# Substitutions in a nanobody against a bacterial DUF2958 protein

The target was a bacterial DUF2958 domain-containing protein, or possibly one domain of it.

Target sequence: MKLMTKELEKRFAEVGDQSQSSNPLIIAKFFAPSHSATWYATELDVENSICFGYVTGLAFDEWGTFSITELESLQLPFGLHVERDRFFKEIRFKELIKEQDIDLEHY

Starting nanobody, numbered sequentially along the chain: QVQLVESGGGLVQVGGSLRLSCVVSGSIDEKQPMGWYRQAPGKRREMVADITANGRAFYAGSVKGRFTISRDNAKKTSYLQMNNVKPEDTGVYYCRLAGILSYWGQGTQVTVSS

Structure prediction before any mutation:
Amino acid sequence: MKLMTKELEKRFAEVGDQSQSSNPLIIAKFFAPSHSATWYATELDVENSICFGYVTGLAFDEWGTFSITELESLQLPFGLHVERDRFFKEIRFKELIKEQDIDLEHY
Amino acid sequence: QVQLVESGGGLVQVGGSLRLSCVVSGSIDEKQPMGWYRQAPGKRREMVADITANGRAFYAGSVKGRFTISRDNAKKTSYLQMNNVKPEDTGVYYCRLAGILSYWGQGTQVTVSS
Repeated sequence: MKLMTKELEKRFAEVGDQSQSSNPLIIAKFFAPSHSATWYATELDVENSICFGYVTGLAFDEWGTFSITELESLQLPFGLHVERDRFFKEIRFKELIKEQDIDLEHY
Repeated sequence: QVQLVESGGGLVQVGGSLRLSCVVSGSIDEKQPMGWYRQAPGKRREMVADITANGRAFYAGSVKGRFTISRDNAKKTSYLQMNNVKPEDTGVYYCRLAGILSYWGQGTQVTVSS
């Protein structure tokens, strides 16, 4: 399933480098329908199809890079795939954390 | 088989510098990001730095301006230059090769002493 759109690529480019921000803007959300895994993207390296962002619902909730190409290739049970949340509204990271009431002992 | 081997850890004085290396052996996708994570006693593992194949770096706020990640794609190696270290930088540093199922090294101890 295609997770990136031309509109999203443009939006990531408009926002640009967020490496200096302590409260980056979350631009996109990807999720595994059959699992708790969620990928929140703040930056995109379009050349390599790599996002930087915050990943929840795996072994750890943590910042890191992840591959859009790998997510698109992931086959989940019952023929499911990682999906883009089409109704996701951009939100600052610290606001996302408050809404989810996530325990971030060391953020 | 992919293996990651960290080196360069040890004892370093507060305000000092240390350089960590991670060599990846085996067949890998050269486009995968590499990174460094750390775990202090009694704390959860945290991201320190990540770097893409074309050299774009990402840092945790606690290390910005003090640590620098770099990589040598030909040598399949990532480096973490730690400058102006603080006691809070003490911990086991793990190398990561990114992916949905990431590869991890066994870790190298960094101890910051006064």

All structures and binding outcomes described here came from computation, and none was measured.

1. Phe58Leu, in CDR2 of the nanobody, gave a poorer predicted binder than the starting design. Phe58 had rested against Glu43, Phe52 and Thr65, all on strands of the target. With leucine, the complex could not be modelled reliably, so its new contacts were unknown. Leucine is hydrophobic but smaller and branched, and it probably covered this patch less well than a flat ring. The starting design remained the parent, the best design so far and the basis for the next.

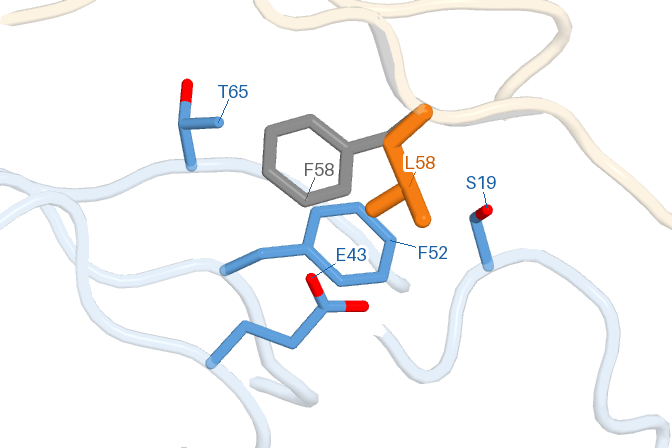
Phe58Leu overlaid on the parent's pose near target Ser19, Glu43, Phe52 and Thr65, with the old side chain in gray, the new one in orange and target residues in blue. In every panel, a dashed line is a polar contact in that particular model; the discussion ignores those that don't recur across predictions.

2. With Ala53Pro and Asn54Thr, both in CDR2, the design was predicted to bind more tightly. Ala53 had made no consistent contact, whereas proline lay against target Ile50. Asn54 had hydrogen-bonded to target Asp45, and threonine bonded to Asn48 instead. Nearby, the nanobody's Thr52 took up a hydrogen bond to Asp45, while its Arg56 gained one to the Leu44 backbone and lost a salt bridge with Asp17. The loop seemed to have settled into a better fit, though neither substitution could be credited alone. This design became the parent.

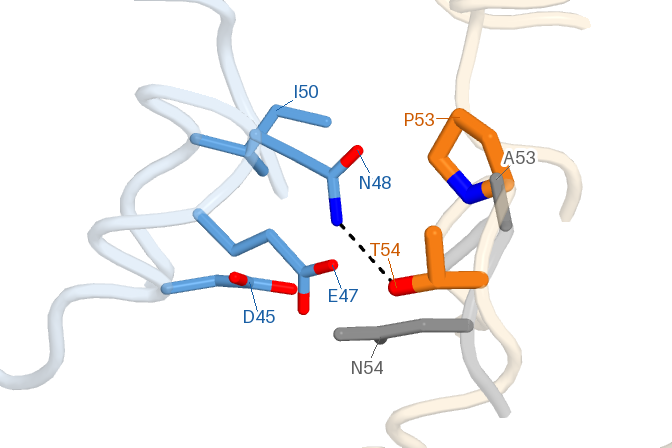
Ala53Pro and Asn54Thr, shown with target Asp45, Glu47, Asn48 and Ile50.

3. Pro33His in CDR1 and Asp50Gln in CDR2 were together expected to hurt binding severely. Pro33 had touched target Ile50 and Thr65, and Asp50 had hydrogen-bonded to both the side chain and backbone of Thr65. No dependable binding arrangement emerged for the new pair. Both replacements are larger, so either might have crowded the space around Thr65. Neither was kept.

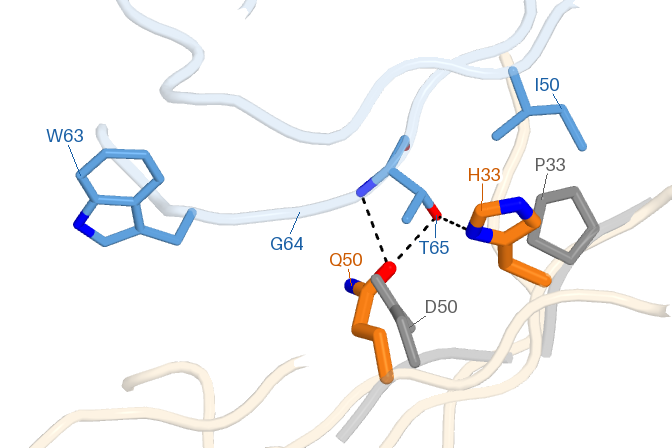
Pro33His and Asp50Gln beside target Ile50, Trp63, Gly64 and Thr65.

4. Arg96Tyr, in CDR3, produced a much poorer predicted binder. Arg96 had donated a hydrogen bond to the backbone of target Thr65, and with tyrosine the nanobody's placement became uncertain. A stiff, neutral ring may have been ill suited to a spot occupied by a flexible, positive side chain on this acidic target. The parent kept its arginine.

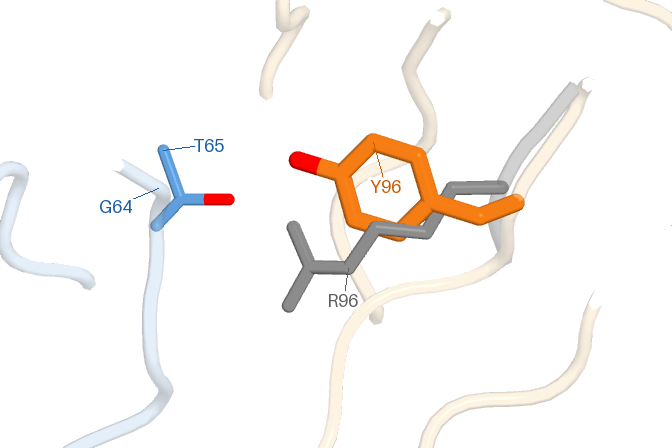
Arg96Tyr next to target Gly64 and Thr65.

5. The design carrying Phe58Ala in CDR2 and Arg96Lys in CDR3 was predicted to bind far more weakly. Alanine removed the ring that had covered target Glu43, Phe52 and Thr65. Lysine kept the charge of Arg96 but lacked the guanidinium group that had reached the Thr65 backbone. The modelled complex was too uncertain to reveal new contacts. Losing the ring was a plausible cause, given design 1, but this pair did not isolate it. Both substitutions were dropped.

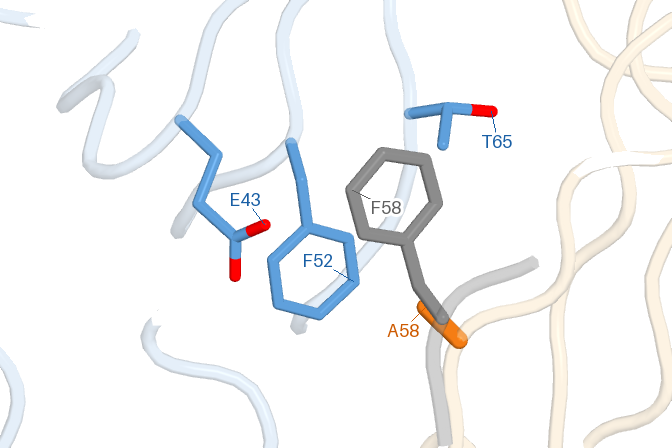
Phe58Ala with target Glu43, Phe52 and Thr65.

6. Pro33Ala, alone in CDR1, was expected to help binding. Proline had contacted target Ile50 and Thr65, while alanine touched only Thr65, so the contacts did not explain the gain. A small side chain without proline's backbone constraint may have let the loop sit more comfortably. Ala33 was carried forward in the new parent.

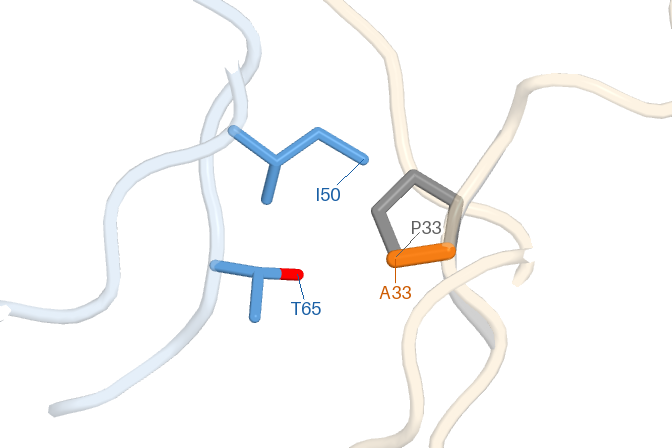
Pro33Ala near target Ile50 and Thr65.

7. Combining Pro53Tyr in CDR2 with Gly99Glu in CDR3 made a far poorer predicted binder. Pro53 had nestled against target Asn48 and Ile50, but the larger tyrosine only grazed Asn48. Gly99 had scarcely reached target Glu70, and glutamate pressed against it, bringing negative charges together. Lost packing, charge repulsion or both could have been responsible. The parent was unchanged.

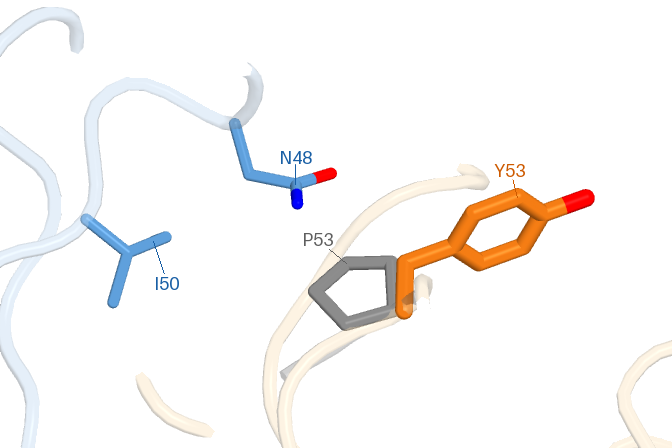
Pro53Tyr alongside target Asn48 and Ile50.

8. Pro53Gly, in CDR2, was predicted to weaken binding greatly. Glycine kept none of proline's contact with target Asn48 and Ile50. The nanobody's Thr54 gained a hydrogen bond to Asp45, but its Arg56 lost the bond to the Leu44 backbone, and its framework Lys64 no longer leaned on Ser19. This single substitution suggested that proline supplied both a packing surface and a loop shape that positioned its neighbors. Proline stayed.

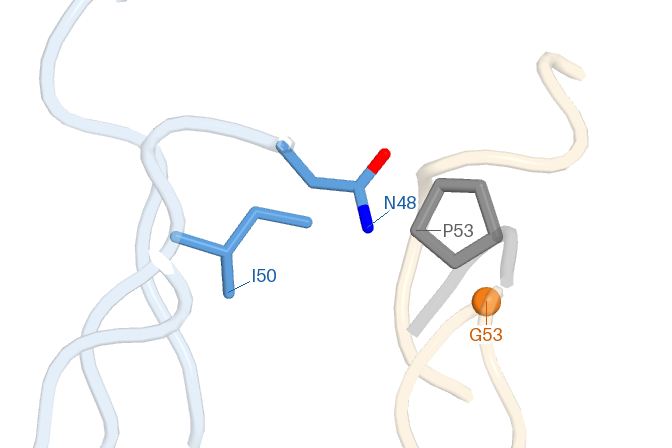
Pro53Gly, drawn with target Asn48 and Ile50.

9. Ile28Thr in CDR1 and Asp50Asn in CDR2 yielded a better predicted binder. Position 28 had no lasting contact with the target before or after. Asn50 retained aspartate's packing and hydrogen bond with the side chain of target Thr65, but not the bond to its backbone. Removing a negative charge while keeping nearly the same shape might have suited the acidic surface, although an indirect effect of Thr28 could not be excluded. Both substitutions passed into the new parent.

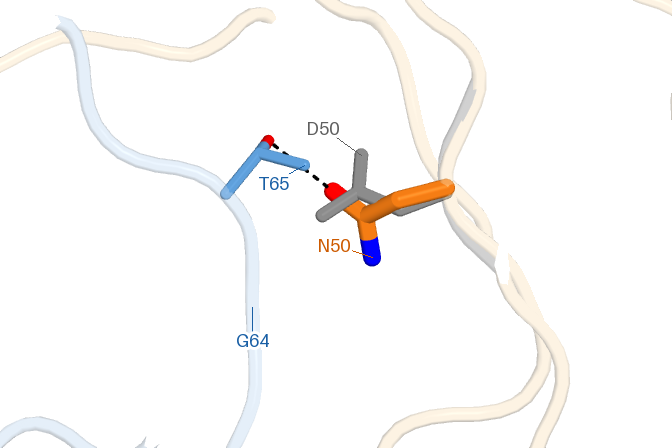
Asp50Asn beside target Gly64 and Thr65.

10. The CDR2 pair Thr54Asp and Arg56His was expected to hurt binding badly. Thr54 had lain against target Glu47 and hydrogen-bonded to Asn48. Aspartate preserved that bond but put a negative charge close to Asp45 and Glu47. Arg56 had formed a salt bridge with Glu43, bonded to the Leu44 backbone and stretched along Asp45, whereas the shorter, mostly neutral histidine merely brushed Asp45. Both changes probably worsened the charge match with this acidic stretch, and neither was retained.

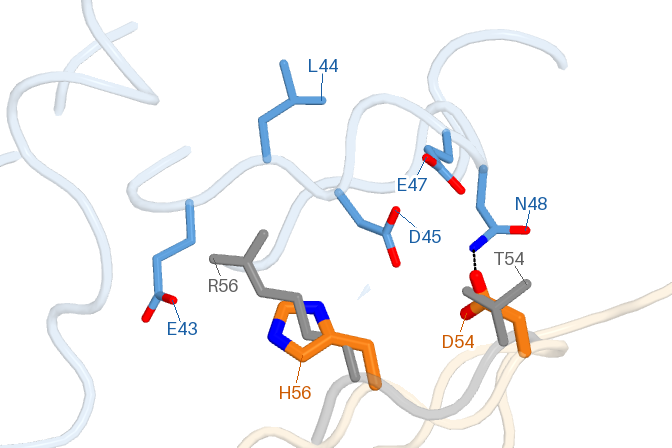
Thr54Asp and Arg56His with target Glu43, Leu44, Asp45, Glu47 and Asn48.

11. With Pro53Leu and Thr54Val in CDR2, the nanobody was predicted to bind much more weakly. No trustworthy model of the complex resulted. Leucine gave up the rigid ring that had fitted against target Asn48 and Ile50. Valine resembles threonine in shape but has no hydroxyl to offer Asn48. Either loss might have unsettled the loop, and the parent stood.

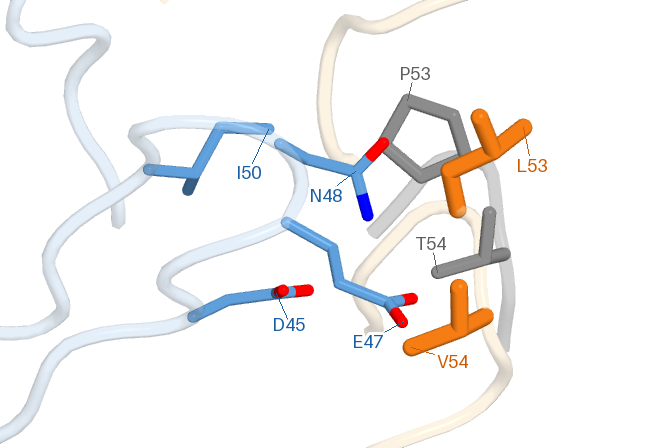
Pro53Leu and Thr54Val near target Asp45, Glu47, Asn48 and Ile50.

12. Phe58Gln, in CDR2, left the nanobody a far poorer predicted binder. Where phenylalanine had spanned target Glu43, Phe52 and Thr65, glutamine reached only Phe52. The nanobody's Thr52 gained contact with target Phe52, but its framework Met47 lost contact there. Its Asn50 also lost the hydrogen bond to Thr65, and its Thr54 parted from Glu47. The aromatic ring therefore appeared to support the surrounding interface as well as its own patch. Phe58 was retained.

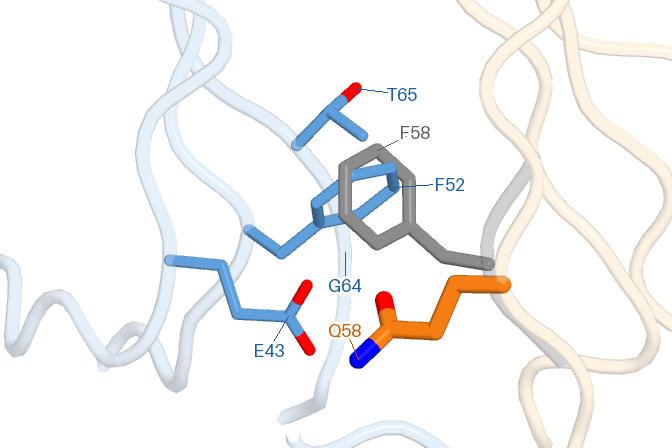
Phe58Gln among target Glu43, Phe52, Gly64 and Thr65.

13. A large drop in predicted binding followed Asn50Leu in CDR2. Asn50 had sat against target Thr65 and hydrogen-bonded to it, and with leucine no convincing complex was obtained. Leucine is roughly similar in size, but its side chain cannot form hydrogen bonds, so it may have covered the Thr65 hydroxyl without providing a partner. The parent kept asparagine.

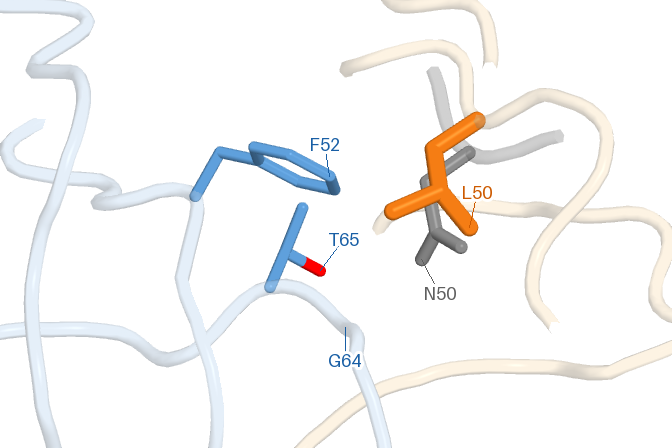
Asn50Leu, shown with target Phe52, Gly64 and Thr65.

14. Pro53Ala and Thr54Asn, which restored the starting residues at these CDR2 positions, were predicted to make binding much weaker. The parent's pair had contacted target Glu47, Asn48 and Ile50, whereas the reverted design could not be placed with confidence. The direction agreed with design 2. However, the same residues had supported a defined interface in the starting nanobody, so their effect may have depended on the substitutions made since. The reversions were discarded.

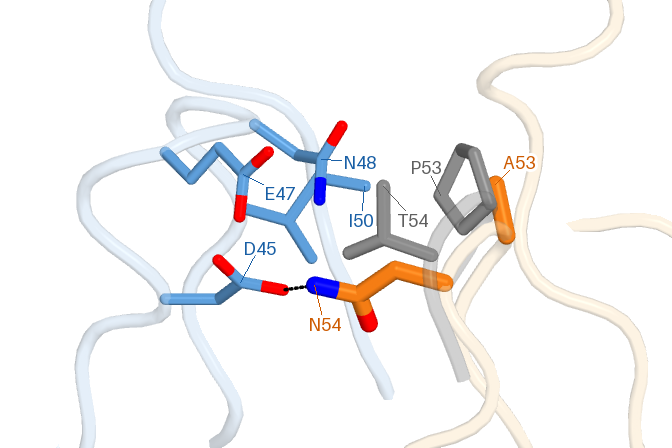
Pro53Ala and Thr54Asn beside target Asp45, Glu47, Asn48 and Ile50.

15. Asn50Asp and Thr54Asn, also a return to starting residues in CDR2, were expected to hurt binding heavily. Aspartate kept the contacts with target Thr65 and regained the hydrogen bond to its backbone. Asn54 bonded to Asp45 in place of threonine's contacts with Glu47 and Asn48, and the nanobody's Lys64 lost its packing with Ser19. The extra backbone bond was evidently not enough, perhaps because of the restored negative charge or the altered contacts at position 54. The parent was kept.

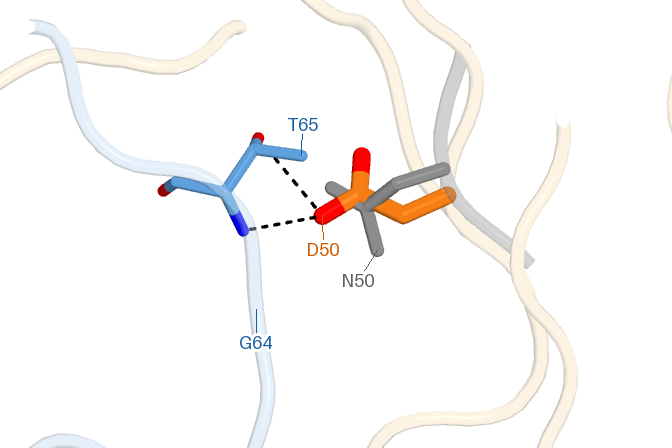
Asn50Asp next to target Gly64 and Thr65.

16. Phe58Tyr in CDR2 with Arg96Lys in CDR3 left predicted binding about the same. Tyrosine covered target Glu43, Phe52 and Thr65 just as phenylalanine had. Arg96 had hydrogen-bonded to the backbone and side chain of Thr65, while lysine made only glancing contact with Glu62. Those bonds thus seemed dispensable here, unless tyrosine offset their loss. The result also pointed to Phe58Ala as the likelier problem in design 5, although the parents differed. Neither substitution was adopted.

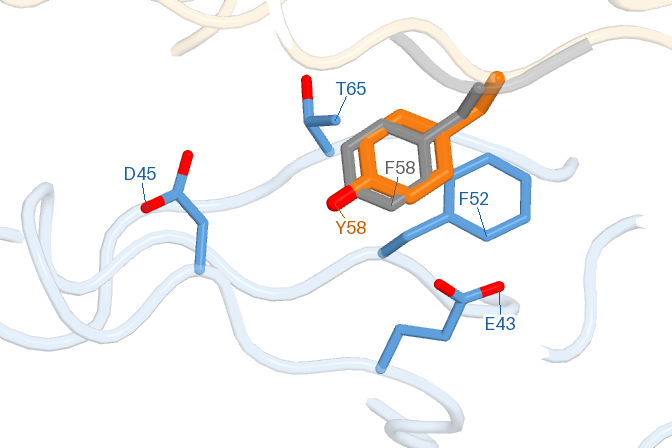
Phe58Tyr with target Glu43, Asp45, Phe52 and Thr65.

The best design overall was design 9, carrying Ile28Thr, Pro33Ala, Asp50Asn, Ala53Pro and Asn54Thr. It was a far better predicted binder than the starting nanobody, and its interface was modelled with confidence.

Final sequence: QVQLVESGGGLVQVGGSLRLSCVVSGSTDEKQAMGWYRQAPGKRREMVANITPTGRAFYAGSVKGRFTISRDNAKKTSYLQMNNVKPEDTGVYYCRLAGILSYWGQGTQVTVSS

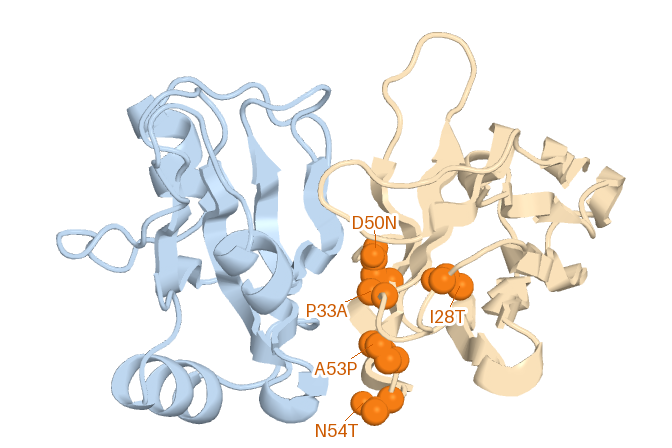
The whole final complex, with the target in pale blue, the nanobody in pale orange and the side chains that differ from the start as orange spheres.

Around target Thr65 and Phe52, the predictions favored an aromatic ring at nanobody position 58, a small alanine at 33 and a short, polar side chain at 50, with asparagine in the best design. Position 96 appeared to suit a long, positive residue: arginine, or lysine when accompanied by Tyr58. Along the target stretch from Glu43 to Ile50, they favored proline at 53 for packing, threonine at 54 to bond with Asn48 and arginine at 56 to pair with Glu43.

Other nanobody contacts were never varied, so their preferences remained untested. Thr52 bonded to target Asp45, and Ile100 lay against Glu70, Leu71 and Leu74. In the framework, Tyr37 bonded to the Trp63 backbone, Arg45 met Phe60 and Glu62, Met47 rested on Phe52 and Trp63, and Lys64 bonded to Ser19.

Single substitutions argued against a nonaromatic residue at 58, glycine at 53, leucine at 50 and tyrosine at 96. Paired substitutions suggested, less directly, that the predictions also disfavored bulkier residues at 33 and 53, the loss of Arg56, and negative charges at 50, 54 or 99 facing this acidic target.